# Side-chain replacements in a minibinder against integration host factor subunit alpha

The starting design was a 63-residue, three-helix minibinder modelled against the alpha subunit of integration host factor, a bacterial DNA-bending protein. All structures and binding effects were computed rather than measured, and may be mistaken.

Target sequence: MTTLTKRKIAEAVSERLGFSVRCSLKLVEALCGEIKAALRSEEKVKIVRFGTFSAKEKGARRCINPVTGEPILIAPRRTVVFHPSRNLKAAVNGRGGLSGTDRSAPRENPLP

Starting design: SSSRRFRRIVRRLSRRYGVPGAVRTILDVIVELFLERARARARATARERLRELERNITSLFSD

Backbone model:
């Protein structure tokens, strides 16, 4: 159950674009940072055929420190939430989508 | 509107790093790596795969 990491993504990007892993990691980090920045002022960032990023406020949480027994208040914070597009959901579950859509059509003009 | 925001992000990154198409490559890589892992996990249900996808992508922003 291995989680995708920015490092693993950067390694694959490095191979595809011919950049160093370090440079590719900076690109991945910059993309994530730009999405986070856009979500500070906007509700959502939609990426056609990939999914939608949104920001969700996580409220303060009250917990008990298991060592000291003292209550801990976890501060409220914003988190990024991702919802996959219909196309991506289909591809993940093997019901079509990507198996017949690995065509070389450019994305210059996304079809409505 | 919300897709226009993504296009602004792509333009800004392309100008800063001089690499047109890099953002699309990153997105394609994310999808391919996830699908490779999903195929290796025969036991996962469709709902579990979608939840895992959401968790994996969300975790990239946890810094």
């Amino acid at each position: 159950m291995t989680t995708l990491t920015k490092r693993k993504i950067a390694e694959a990007v490095s191979e595809r674009l011919g950049f160093s892993v370090r440079c590719s990691l900076k690109l991945v980090e910059a993309l994530c940072g730009e999405i986070k920045a856009a979500l500070r002022s906007e509700e959502k960032v939609k990426i056609v055929r990939f999914g939608t990023f949104s920001a969700k406020e996580k409220g303060a949480r009250r917990c008990i420190n298991p060592v000291t027994g003292e209550p801990i208040l976890i501060a409220p914070r914003r988190t990024v939430v991702f919802h996959p597009s219909r196309n991506l959901k289909a591809a993940v579950n093997g019901r079509g989508g990507l198996s017949g859509t690995d065509r070389s059509a450019p994305r210059e003009n996304p079809l409505p | 509107s919300s897709s226009r925001r993504f296009r602004r992000i792509v333009r800004r990154l392309s100008r800063r790093y001089g690499v047109p198409g890099a953002v699309r490559t990153i997105l394609d890589v994310i999808v391919e790596l996830f699908l490779e892992r999903a195929r290796a996990r025969a036991r996962a249900t469709a709902r579990e795969r979608l939840r895992e996808l959401e968790r994996n992508i969300t975790s990239l922003f946890s810094d």

Binder helix 1 lay along the target helix bearing Leu31 and Glu34 and reached the strand at Val45 to Ile47. Helix 2 crossed a hydrophobic surface including target Ile9, Val13 and Phe50. Helix 3 ran from target Val92 past Phe53 and Phe82 to the target's N-terminal segment. This design served as the first running best.

## The central surface and its flanks

The first mutant carried Ile26 to Arg in helix 2, where isoleucine had rested against target Leu27, Val28 and Leu31. The replacement was predicted to weaken binding greatly and was dropped. Arginine lay instead against target Val13 and Leu17, and its charge probably suited these nonpolar surroundings poorly.

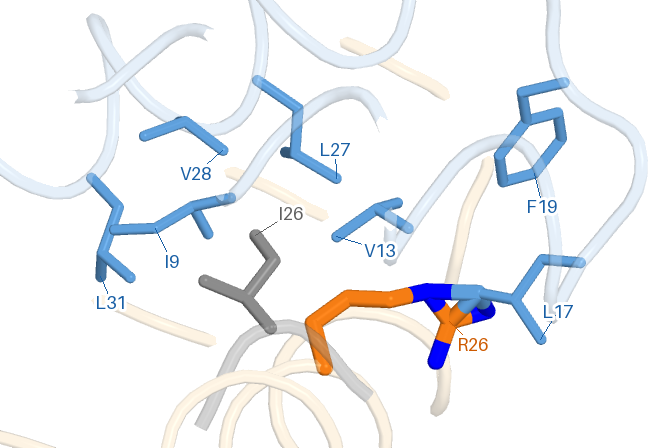
Ile26 to Arg near target Val13, Leu17, Leu27, Val28 and Leu31, with the old side chain gray, the new one orange and target residues blue. Only one of the repeated predictions is pictured each time, with dashes for its possible hydrogen bonds; the text follows the consensus of the predictions, so the two can differ.

Asp28 to Ala removed a helix 2 carboxylate that only grazed target Arg16. Predicted affinity was about equal, and the starting design stood. Alanine was just as marginal a contact, suggesting that the charge had contributed little.

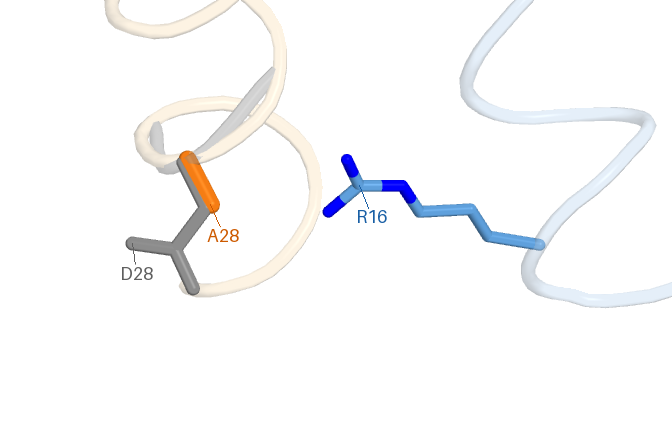
Asp28 to Ala beside target Arg16.

Leu33 to Glu and Arg37 to Ala in helix 2 were combined with Ile57 to Ala in helix 3. On the target, the leucine had touched Leu4 and Ile9, the arginine Thr2 and Leu4, and the isoleucine Phe50, Phe53 and Phe82. The modelled grip loosened sharply, and the mutant was discarded. Glu33 formed a salt bridge with target Lys8 but left Ile9, Ala37 had no stable partner, and Ala57 no longer reached target Phe50. Lost hydrophobic packing probably outweighed the new ion pair.

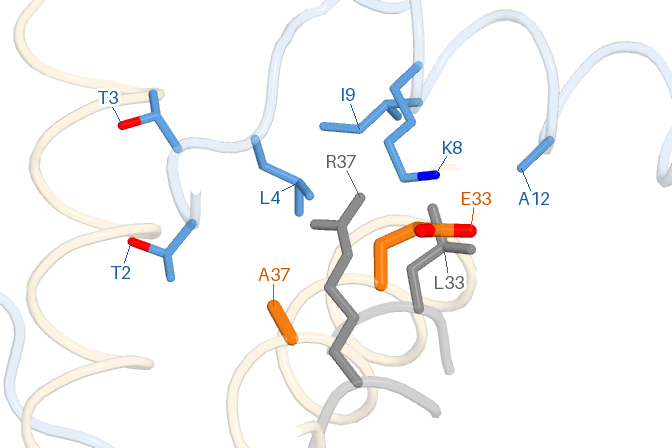
Leu33 to Glu and Arg37 to Ala near target Thr2, Leu4, Lys8 and Ile9.

Arg5 to His and Leu13 to Arg in helix 1 accompanied Phe34 to Tyr in helix 2. Arg5 had paired with target Glu42, Leu13 had covered target Ala30, Leu31 and Glu34, and Phe34 had met target Val92. Computed affinity worsened greatly, and none was kept. The mutant could not be placed reliably, so contacts offered no explanation.

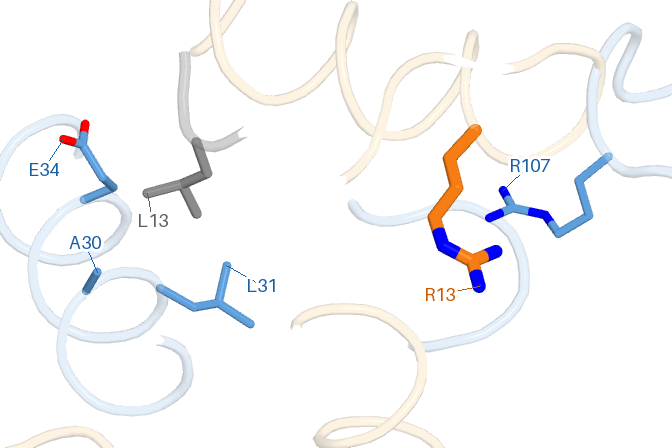
Leu13 to Arg, overlaid on the earlier design's pose, near target Ala30, Leu31 and Glu34.

Ser3 to Glu, Leu27 to Ala and Leu60 to Val changed one residue in each helix. Ser3 had skimmed target Lys46, binder Leu27 had contacted target Ile47 and Phe50, and Leu60 had lain against target Thr5, Lys6 and Ile9. The predicted interaction benefited, and this mutant became the running best. Glu3 reached target Val48, Ala27 only brushed target Leu31, and Val60 retained target Ile9 and a backbone hydrogen bond to Lys6. Binder Arg5 also switched its salt bridge to target Glu43. The smaller side chains may have let the helices settle differently, but no replacement was tested alone.

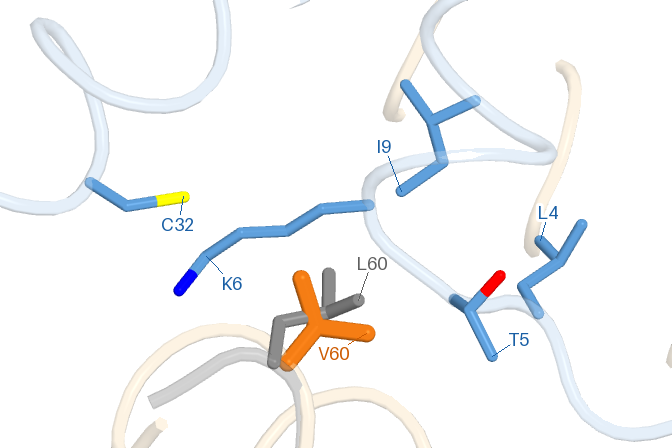
Leu60 to Val near target Thr5, Lys6 and Ile9.

Ile26 to Val trimmed a side chain that now touched target Val13 and Leu27. Binding was predicted to be essentially unchanged, and isoleucine stayed. Valine preserved both contacts, so the site apparently tolerated a slightly smaller hydrophobic residue, unlike the earlier arginine.

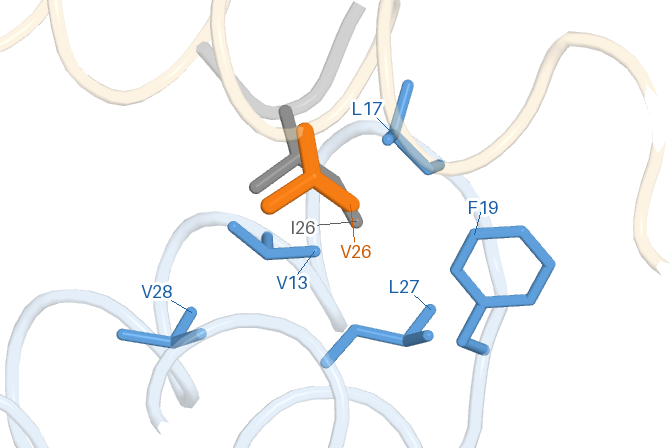
Ile26 to Val near target Val13 and Leu27.

## Contacts of helices 1 and 3

Ile57 to Thr altered the helix 3 residue facing target Phe50, Phe53 and Phe82. The mutant showed a large loss of predicted affinity and was set aside. Threonine still touched all three rings, although binder Val60 lost its hydrogen bond to target Lys6. Burying a hydroxyl in an aromatic cluster was a likely cost.

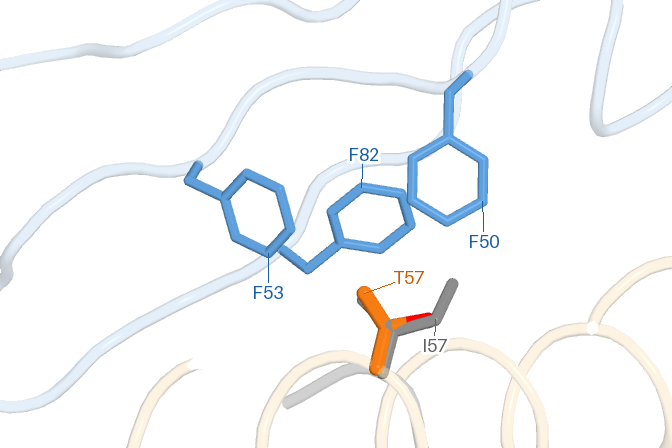
Ile57 to Thr among target Phe50, Phe53 and Phe82.

The binder was next altered by Ile9 to Phe, at a helix 1 position seated against target Glu34 and Ile35. Its modelled hold became much weaker, and isoleucine was retained. Phenylalanine found no lasting contact, and binder Ser2 lost its backbone hydrogen bond with target Lys46. The ring may have been too bulky, displacing the start of the helix.

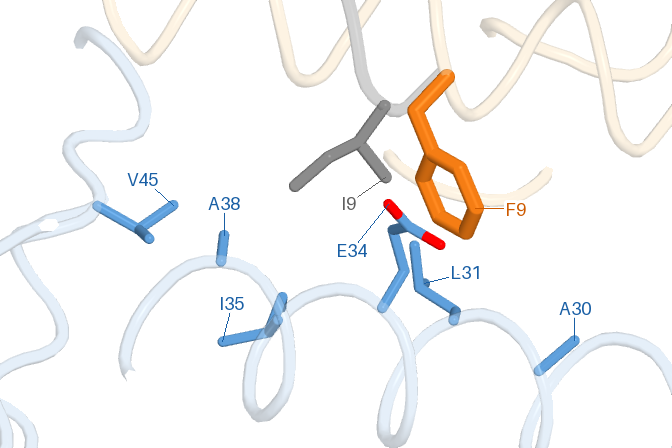
Binder Ile9 to Phe near target Glu34, Ile35 and Val45.

Leu50 to Glu changed a helix 3 residue lying against target Pro84, Lys89 and Val92. Computed affinity fell steeply, and the replacement was rejected. Glutamate stayed by target Lys89 and hydrogen-bonded to Asn93, but left Pro84 and Val92. The polar contact apparently could not repay the lost nonpolar packing.

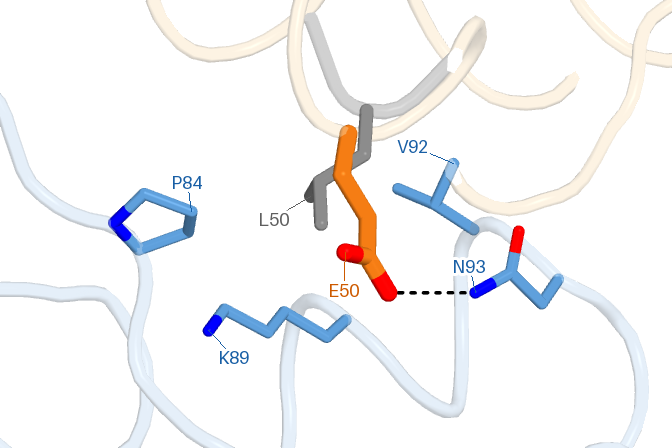
Leu50 to Glu near target Pro84, Lys89, Val92 and Asn93.

## The target's N-terminus and strand edge

Arg37 to Lys exchanged a helix 2 residue that had hydrogen-bonded to target Thr2 and leaned on Leu4. The predicted interaction strengthened, making this mutant the running best. Lysine kept the target Leu4 contact and bonded to the Thr2 backbone, while binder Arg39 gained target Ala91. The smaller cationic group may have fitted better, although these modest changes did not fully explain the gain.

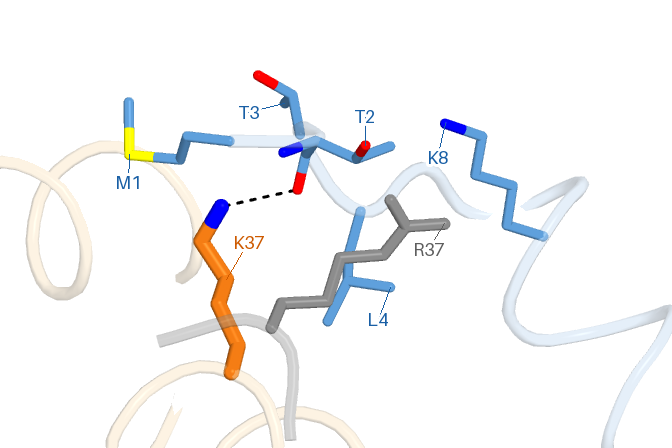
Arg37 to Lys near target Thr2, Leu4 and Lys8.

Ser2 to Gly affected the start of helix 1, where serine had touched target Lys44, Val45 and Lys46. It was predicted to leave binding about the same and was not adopted. Glycine gave up the packing but preserved the backbone hydrogen bond with target Lys46, suggesting that the main chain mattered more here.

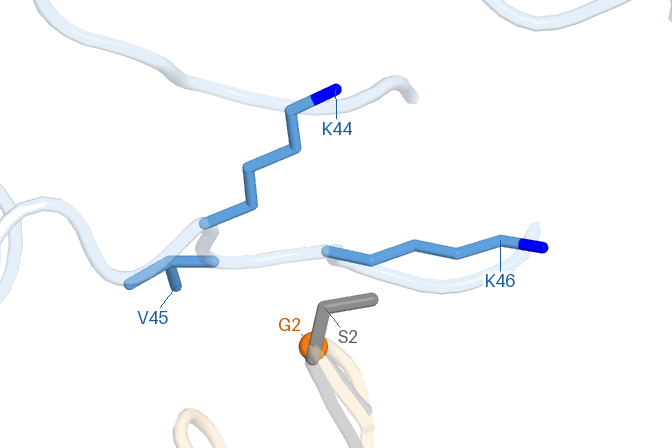
Ser2 to Gly beside target Lys44, Val45 and Lys46.

Arg5 to Glu reversed the charge of a residue that had contacted target Ala38 and Val45, paired with Glu43 and bonded to the Lys44 backbone. Predicted affinity remained near parity, and arginine stayed. Glutamate kept only target Ala38 and sat near the like-charged Glu43. The contacts did not account for this tolerance, though solvent may have screened the charges.

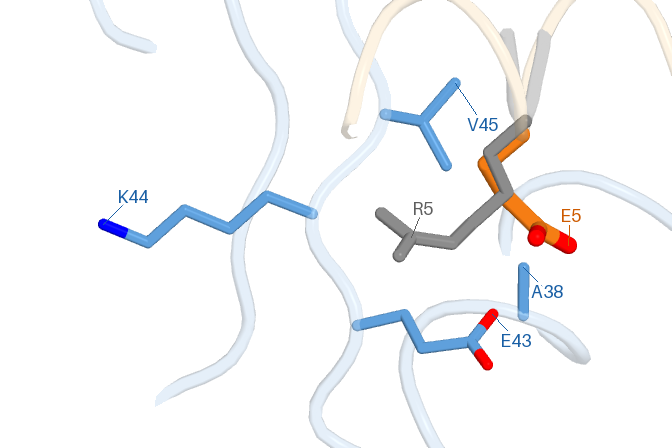
Arg5 to Glu near target Ala38, Glu43, Lys44 and Val45.

## Aromatic positions and other sites across the interface

One mutant combined Phe6 to Trp, Phe34 to Glu and Thr58 to Ala. Phe6, in helix 1, had covered target Val45 and Ile47, Phe34 now met target Leu4 and Phe50, and Thr58, in helix 3, had grazed target Val80 and Phe82. The modelled grip slackened greatly, and none was carried forward. Trp6 lost target Val45, Glu34 lost target Phe50, and Ala58 remained peripheral. Either phenylalanine replacement could have been costly.

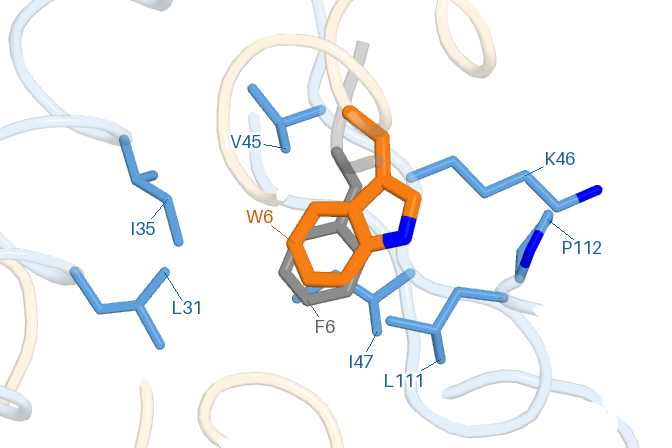
Phe6 to Trp near target Ile35, Val45 and Ile47.

Phe6 to Leu was joined by Arg49 to Lys and Glu54 to Phe, both in helix 3. The original residues had engaged, respectively, target Val45 and Ile47, Val92 and its backbone, and Pro84. Computed affinity was far poorer, and the running best stood. No dependable model of the complex emerged, leaving the cause unresolved.

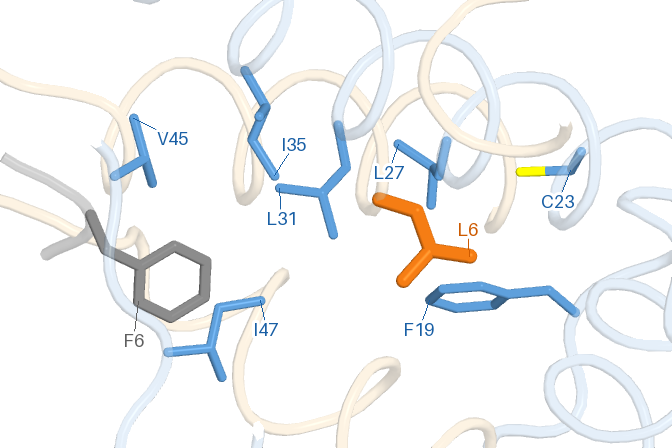
Phe6 to Leu, overlaid on the earlier design's pose, near target Ile35, Val45 and Ile47.

Tyr17 to His in helix 1 came with Glu52 to Ile and Glu54 to Lys in helix 3. Tyr17 had rested on target Leu27 and Ala30, Glu52 had brushed target Met1 and Thr3, and Glu54 had touched target Pro84. The predicted interaction suffered, and the mutant was dropped. His17 traded target Ala30 for Lys26, Ile52 made no persistent contact, and Lys54 kept target Pro84. A less hydrophobic ring, or greater net positive charge against a basic target, might have contributed.

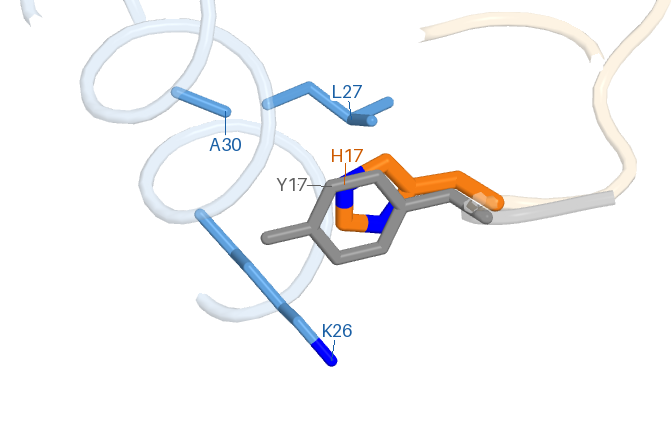
Tyr17 to His near target Lys26, Leu27 and Ala30.

Arg5 to Asp, Phe6 to Tyr and Ile26 to Phe were made together. On the target, the arginine had engaged Ala38 and Glu43 through Val45, the phenylalanine Val45 and Ile47, and the isoleucine Val13, Leu27 and Val28. The combination was predicted to weaken binding severely and was not kept. Asp5 had no steady partner and Tyr6 lost target Val45, whereas Phe26 added target Leu31. Poorer anchoring of helix 1 was plausible, but crowding by Phe26 could not be excluded.

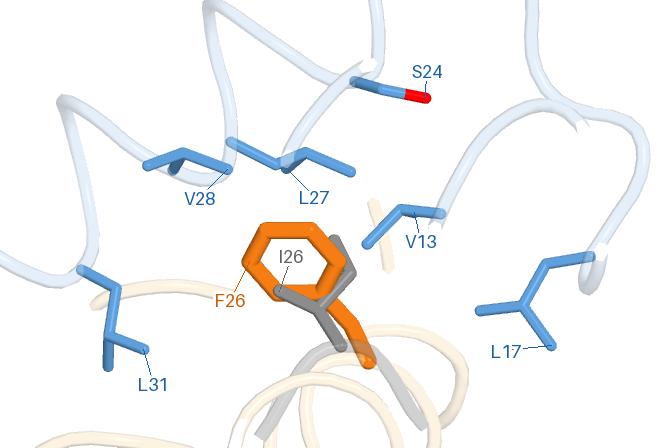
Ile26 to Phe near target Val13, Leu27, Val28 and Leu31.

## The interface as a whole

The best design carried Ser3 to Glu, Leu27 to Ala, Arg37 to Lys and Leu60 to Val. It was predicted to bind far better than the starting design, and its interface was modelled with confidence.

Final design: SSERRFRRIVRRLSRRYGVPGAVRTIADVIVELFLEKARARARATARERLRELERNITSVFSD

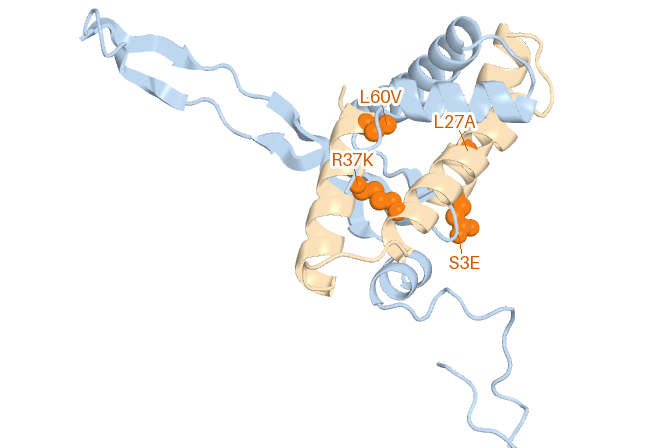
The final complex, with the target pale blue, the binder pale orange and side chains differing from the start as orange spheres.

The predictions favored aliphatic side chains at four binder positions: Ile9 against target Glu34, Ile35 and Val45; Ile or Val at 26 against target Val13 and Leu27; Leu50 against target Pro84 and Val92; and Ile57 in the target's phenylalanine cluster. They also supported keeping binder Phe6, Tyr17, Leu33 and Phe34, although that evidence came only from combined replacements.

Lysine was preferred to arginine at binder position 37, beside the target's N-terminal backbone, and binder Glu3, Ala27 and Val60 were favored as a set. Binder positions 2, 5 and 28 each tolerated the single replacement tried. The changes the predictions most clearly argued against were charge at binder positions 26 and 50, a small polar side chain at 57, and a bulky ring at 9.